User: The target is a TRAM domain-containing protein: MTDRSGTYTVVEPCNDHGTTTLREHPRNSTVHVVEYGDSEVESALSDLDAGTVVRVELEREGRRGNAWRAETAQPVSADPA

The starting antibody Fv, with its heavy chain (HC) and light chain (LC) each numbered sequentially: VH: QVQLVQSGAEVKKPGSSVKVSCKASGGSIRNKAISWVRQAPGQGLEWMGWILPKSGTTNYAQKFQGRVIITADESSNTAYMELNSLKSEDTAVYYCAKNIRYGREYDGEILLNRIEIWGQGTMVTVSS VL: DIVLTQTPLSLPVSLGDQASISCRSSQSLLDDDGDNYLHWYLQKPGQSPKLLIYKGSRRASGVPDRFSGSGSGTDFTLKISRVEAEDLGVYFCSQTLQSDLITFGAGTKLELK

Advisor: All structures and binding effects here are predictions from computer-generated interfaces, not measurements.

User: In CDR-H3, HC I100 rests against target Y36, D38, S39 and E42, and HC I117 against S39. Does combining HC I100N and HC I117V improve or worsen binding?

Advisor: It worsens predicted binding, so neither is kept. Both new side chains only graze those residues. A polar asparagine and a shorter valine probably fill the space less well, though their effects can't be separated.

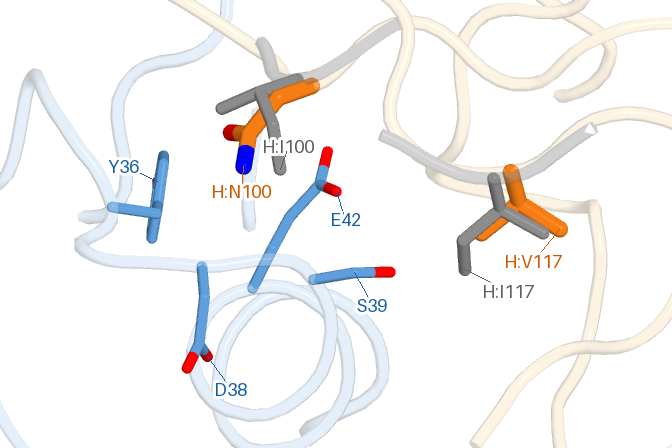
HC I100N and HC I117V by target Y36, D38, S39 and E42, with old side chains gray, new ones orange and target residues blue. The close-ups each come from a single predicted structure, whose polar contacts are dashed; some don't hold up in repeat predictions, and the text doesn't count them.

User: HC N31, in CDR-H1, lies against target S46 and hydrogen-bonds to its backbone. Does HC N31D reduce affinity?

Advisor: Yes, predicted affinity falls sharply, and no reliable pose emerges. Aspartate lacks asparagine's hydrogen-bond donor and brings negative charge to an acidic surface, either of which could matter.

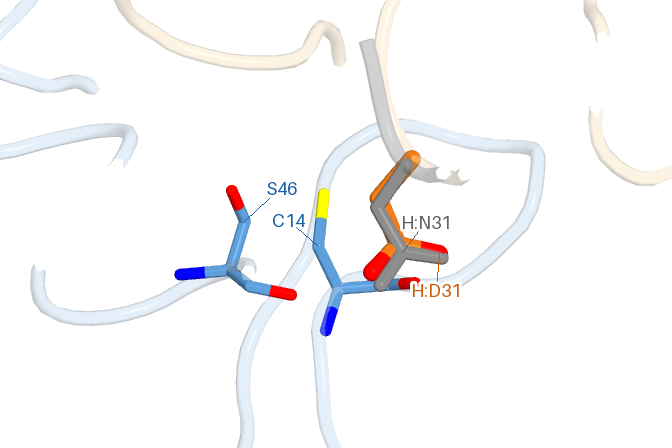
HC N31D laid onto the parent's pose, with target C14 and S46.

User: HC N113, in CDR-H3, hydrogen-bonds to target E35. Where does HC N113S stand relative to the parent sequence?

Advisor: Ahead in predicted binding, so it becomes the parent sequence. The serine hardly reaches E35, but HC Y102 now settles against that glutamate. The smaller side chain may give the loop room to fit.

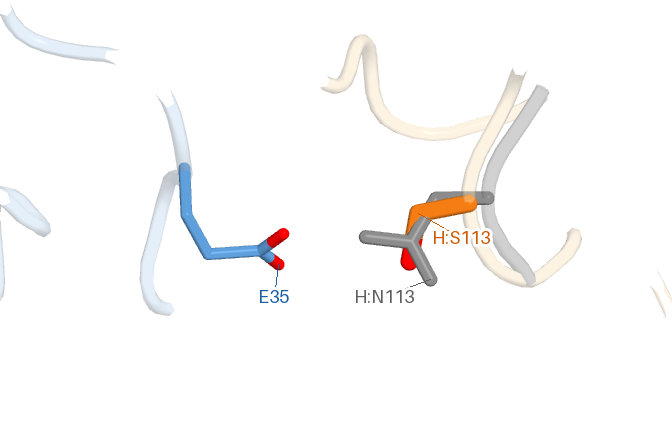
HC N113S with target E35.

User: HC K32, in CDR-H1, touches target E42 and S43, hydrogen-bonds to S46 and forms a salt bridge with D47. Comment on whether HC K32Q favours binding.

Advisor: It disfavours binding in the model and is dropped. Glutamine hydrogen-bonds to target S43 in place of those contacts. Neighbouring residues gain bonds and lose others, apparently without making up for the lysine's interactions.

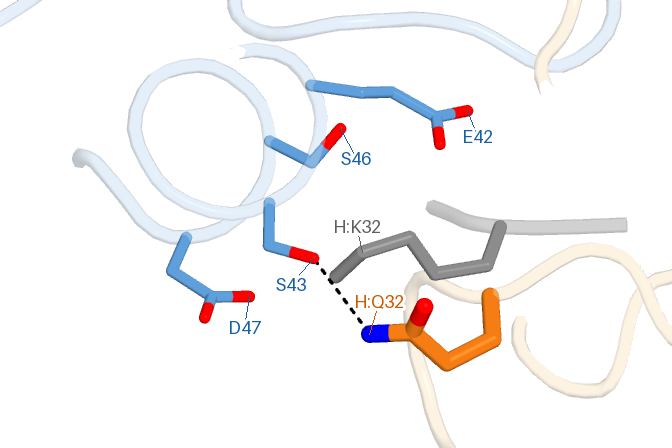
HC K32Q with target E42, S43, S46 and D47.

User: Does HC N31Q, replacing the asparagine bonded to target S46's backbone, push affinity up or down?

Advisor: Far down, by prediction, with no dependable placement on the target. Glutamine keeps the amide but is longer, so this site seems sensitive to reach as well as chemistry.

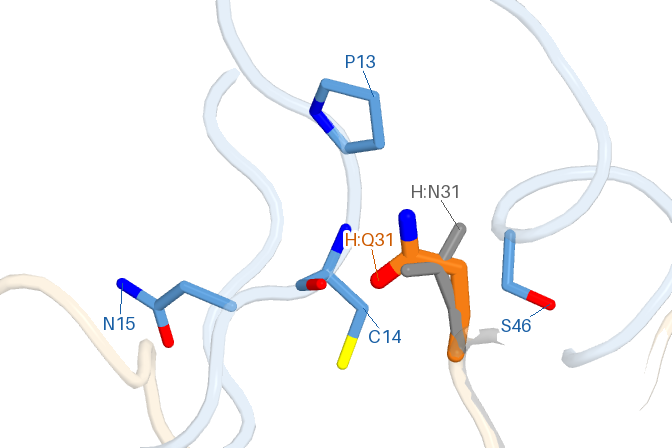
HC N31Q laid onto the parent's pose, with target P13, C14, N15 and S46.

User: HC E116, in CDR-H3, touches target D38 and S39, hydrogen-bonding to the serine's side chain and backbone. LC R58, in CDR-L2, pairs with target E61 but sits near the like-charged R69. Is binding better or worse with HC E116Q plus LC R58E?

Advisor: Predicted binding is much worse, and the pose becomes uncertain. Glutamine may accept the S39 bonds less well, while the new glutamate could repel E61. Either substitution could be responsible.

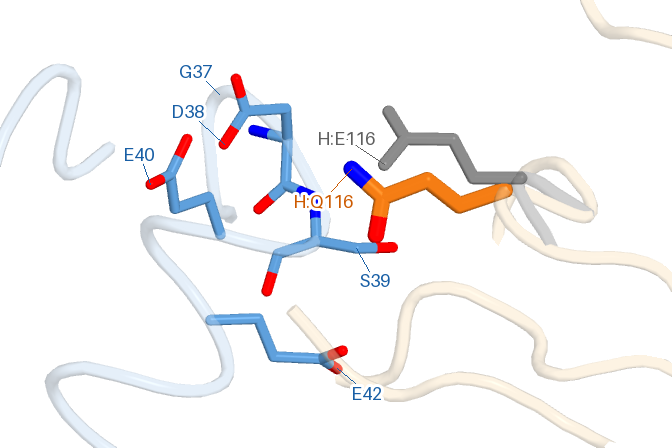
HC E116Q laid onto the parent's pose, with target G37, D38, S39, E40 and E42.

User: HC N31 still holds target S46, and LC S61, in CDR-L2, hydrogen-bonds to target D38. Do HC N31H and LC S61G together lower affinity?

Advisor: Yes, the computed affinity decreases. Histidine stays against S46 but bonds to the backbone of target C14, which HC R101 stops touching. Glycine makes no lasting contact. The redirected bond and the missing hydroxyl are both plausible causes.

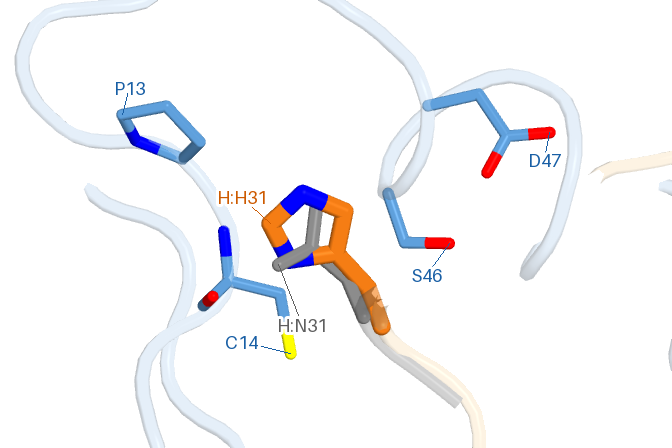
HC N31H with target P13, C14, S46 and D47.

User: In CDR-H3, HC N99 only brushes target E42, and HC Y106 has no persistent contact. How does a candidate with HC N99I and HC Y106R compare with the parent sequence?

Advisor: It is predicted to come out ahead, and both are carried forward. Neither gains a contact, but framework residue HC V2 now meets target S39 and E40, while HC K32 lets go of E42, S43's surface and S46. A changed loop shape or added positive charge might help, but the contacts don't establish a cause.

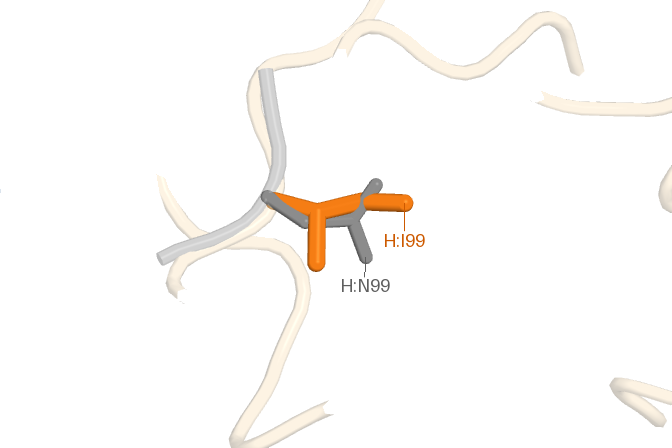
HC N99I, with no target residue close enough to be drawn.

User: In this parent sequence, HC K32 just hydrogen-bonds to target S43. Is HC K32Q favourable or unfavourable here?

Advisor: Favourable, the prediction says, and it joins the parent sequence. Glutamine keeps the S43 bond. HC R101 trades its bond to target D16's backbone for a salt bridge with D16, and also bonds to S46. The lysine no longer had a salt bridge with D47 to lose, which may be why the same substitution now helps.

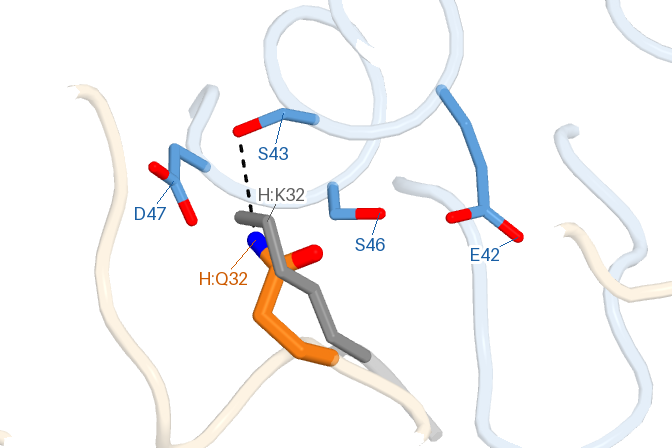
HC K32Q with target E42, S43, S46 and D47.

User: Framework residue LC Y54 now skims target E35, Y36, G37 and R69. Which way does LC Y54T move affinity?

Advisor: Steeply down in the model. Threonine has no stable contact, and the bonds from HC V2 to target E40 and from HC R101 to D16 disappear. The aromatic ring may support the overall fit more than its light contacts suggest.

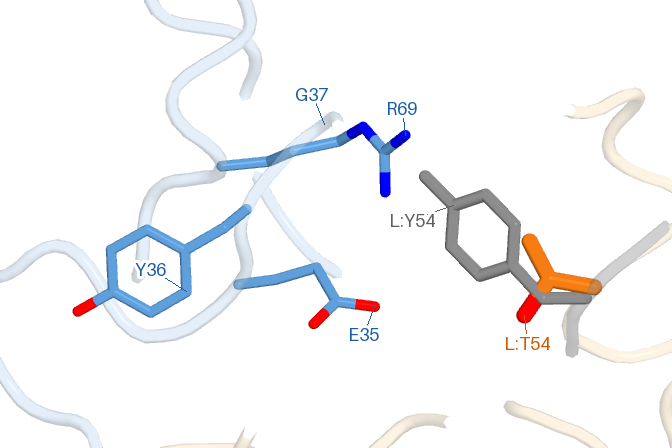
LC Y54T with target E35, Y36, G37 and R69.

User: In CDR-H3, the backbone of HC G103 hydrogen-bonds to target T19 and to V34's backbone, while HC G108 grazes H17. Do HC G103Y and HC G108V improve or worsen binding?

Advisor: They worsen predicted binding greatly. Tyrosine keeps the V34 bond and leans on H17 but loses T19, and valine finds no regular partner. Contacts around target C14 to D16 also reshuffle. The loop may need a glycine's small size or flexibility at one or both positions.

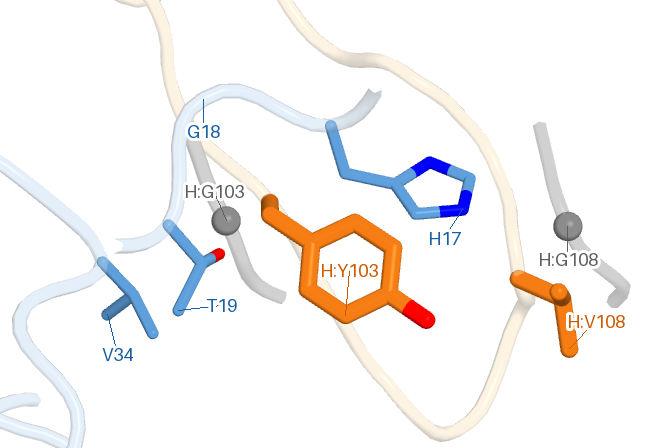
HC G103Y and HC G108V with target H17, G18, T19 and V34.

User: HC R114, in CDR-H3, forms a salt bridge with target E35 and hydrogen-bonds to the backbone of Y36 and G37. Does HC R114Q cost affinity?

Advisor: Yes, a large loss is predicted, with no convincing pose. Arginine can pair with an acid while donating bonds to backbone carbonyls, a combination the shorter, neutral glutamine probably can't replace.

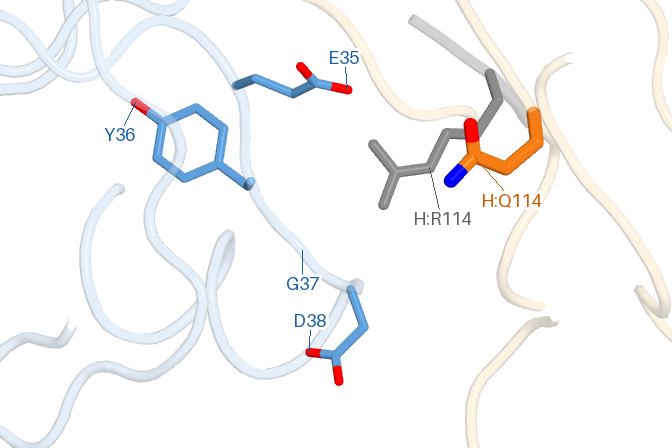
HC R114Q with target E35, Y36, G37 and D38.

User: HC L52, in CDR-H2, lies against target D16. HC K98, at the base of CDR-H3, touches S39 and forms a salt bridge with E42. Where does HC L52R with HC K98N stand against the parent sequence?

Advisor: Far behind in computed binding. Arginine stays against D16 and bonds to its backbone, but HC R101 loses its salt bridge there. Asparagine gives up E42 and scarcely reaches S39. Competition for D16 or the lost lysine charge could each explain the drop.

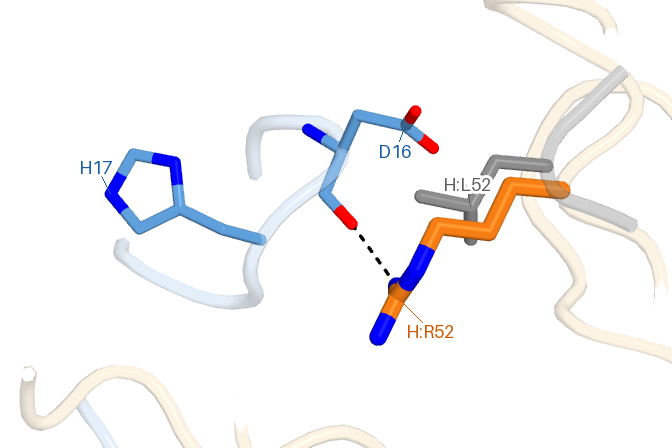
HC L52R with target D16 and H17.

User: HC K54, in CDR-H2, lightly touches target C14 and D16, and HC R114 still grips E35, Y36 and G37. Comment on whether HC K54R with HC R114Y favours binding.

Advisor: The pair strongly disfavours predicted binding and leaves the pose unresolved. Losing the arginine is the likelier cause, since HC R114Q alone did similar harm, but HC K54R isn't tested separately.

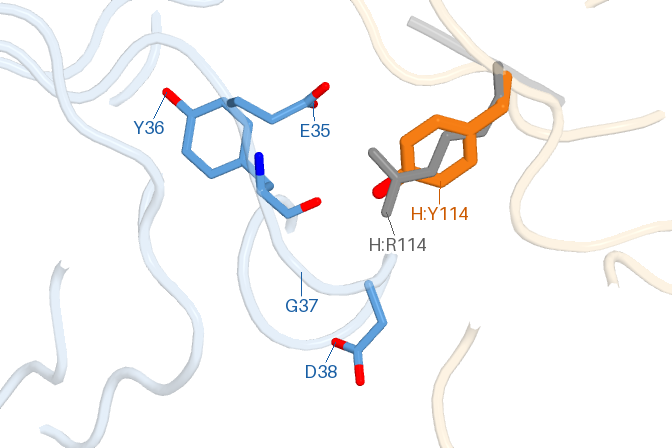
HC R114Y laid onto the parent's pose, with target E35, Y36, G37 and D38.

User: HC E116 rests against target D38 and bonds to S39's side chain and backbone. Does HC E116D send affinity up or down?

Advisor: Neither direction, by prediction, so the parent sequence stays. Aspartate loses the D38 contact but preserves the S39 bonds, suggesting that the carboxylate matters more than its exact reach.

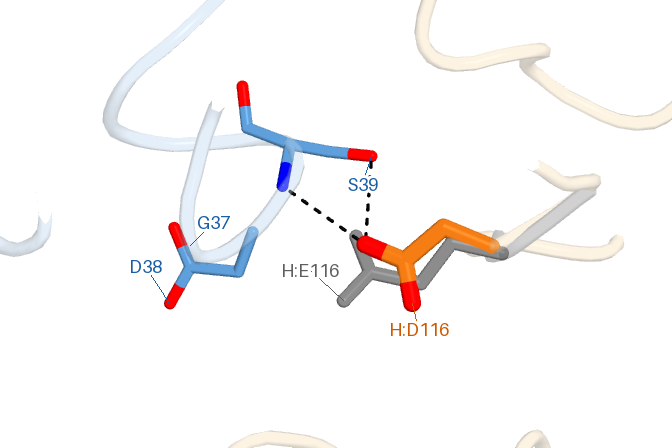
HC E116D with target G37, D38 and S39.

User: LC S61 now only brushes target D38. Does LC S61N improve or worsen binding?

Advisor: Neither; it looks neutral in the model and isn't kept. Asparagine hydrogen-bonds to D38, but that bond may merely replace one to water.

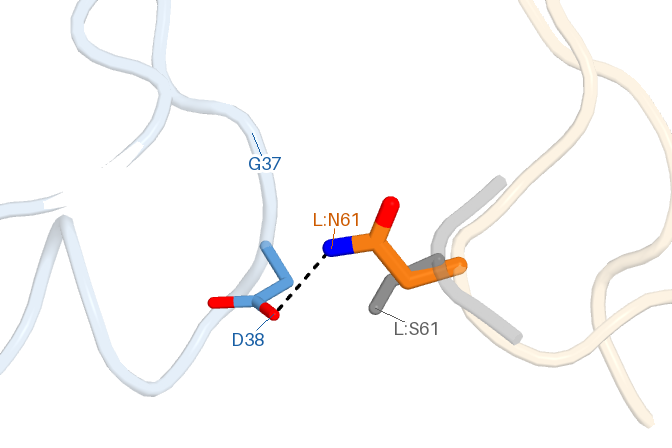
LC S61N with target G37 and D38.

User: Which design is best overall?

Advisor: The one carrying HC K32Q, N99I, Y106R and N113S, predicted to bind far better than the start: VH: QVQLVQSGAEVKKPGSSVKVSCKASGGSIRNQAISWVRQAPGQGLEWMGWILPKSGTTNYAQKFQGRVIITADESSNTAYMELNSLKSEDTAVYYCAKIIRYGRERDGEILLSRIEIWGQGTMVTVSS VL: DIVLTQTPLSLPVSLGDQASISCRSSQSLLDDDGDNYLHWYLQKPGQSPKLLIYKGSRRASGVPDRFSGSGSGTDFTLKISRVEAEDLGVYFCSQTLQSDLITFGAGTKLELK

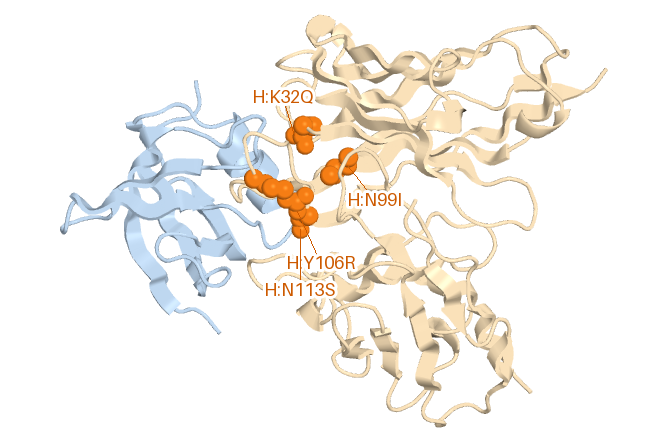
The final complex, with the target pale blue, the binder pale orange and side chains that differ from the start as orange spheres.

User: What does this target want from a binder?

Advisor: The predictions favor positive side chains placed against its acids. HC R114 has the clearest support, holding target E35 and the backbone of Y36 and G37. HC R101 pairs with D16 and E42, HC K98 with E42, and LC K55 and R58 with E35 and E61, though these aren't tested individually.

They also favor asparagine at HC 31 beside target S46, tyrosine at LC 54, and a small serine at HC 113, which bonds to E35 in the final model. Glutamine suits HC 32 only in the later background, where lysine has lost its salt bridge. Either acid serves at HC 116 against target S39. Paired substitutions suggest keeping the hydrophobic HC I100 and I117 and the glycines at HC 103 and 108, and adopting HC I99 and R106 together.

The models argue against removing charged anchors, changing the size or charge of HC N31, and adding bulk at those loop glycines. They also caution against assuming that a light contact is dispensable or that an extra hydrogen bond will strengthen binding.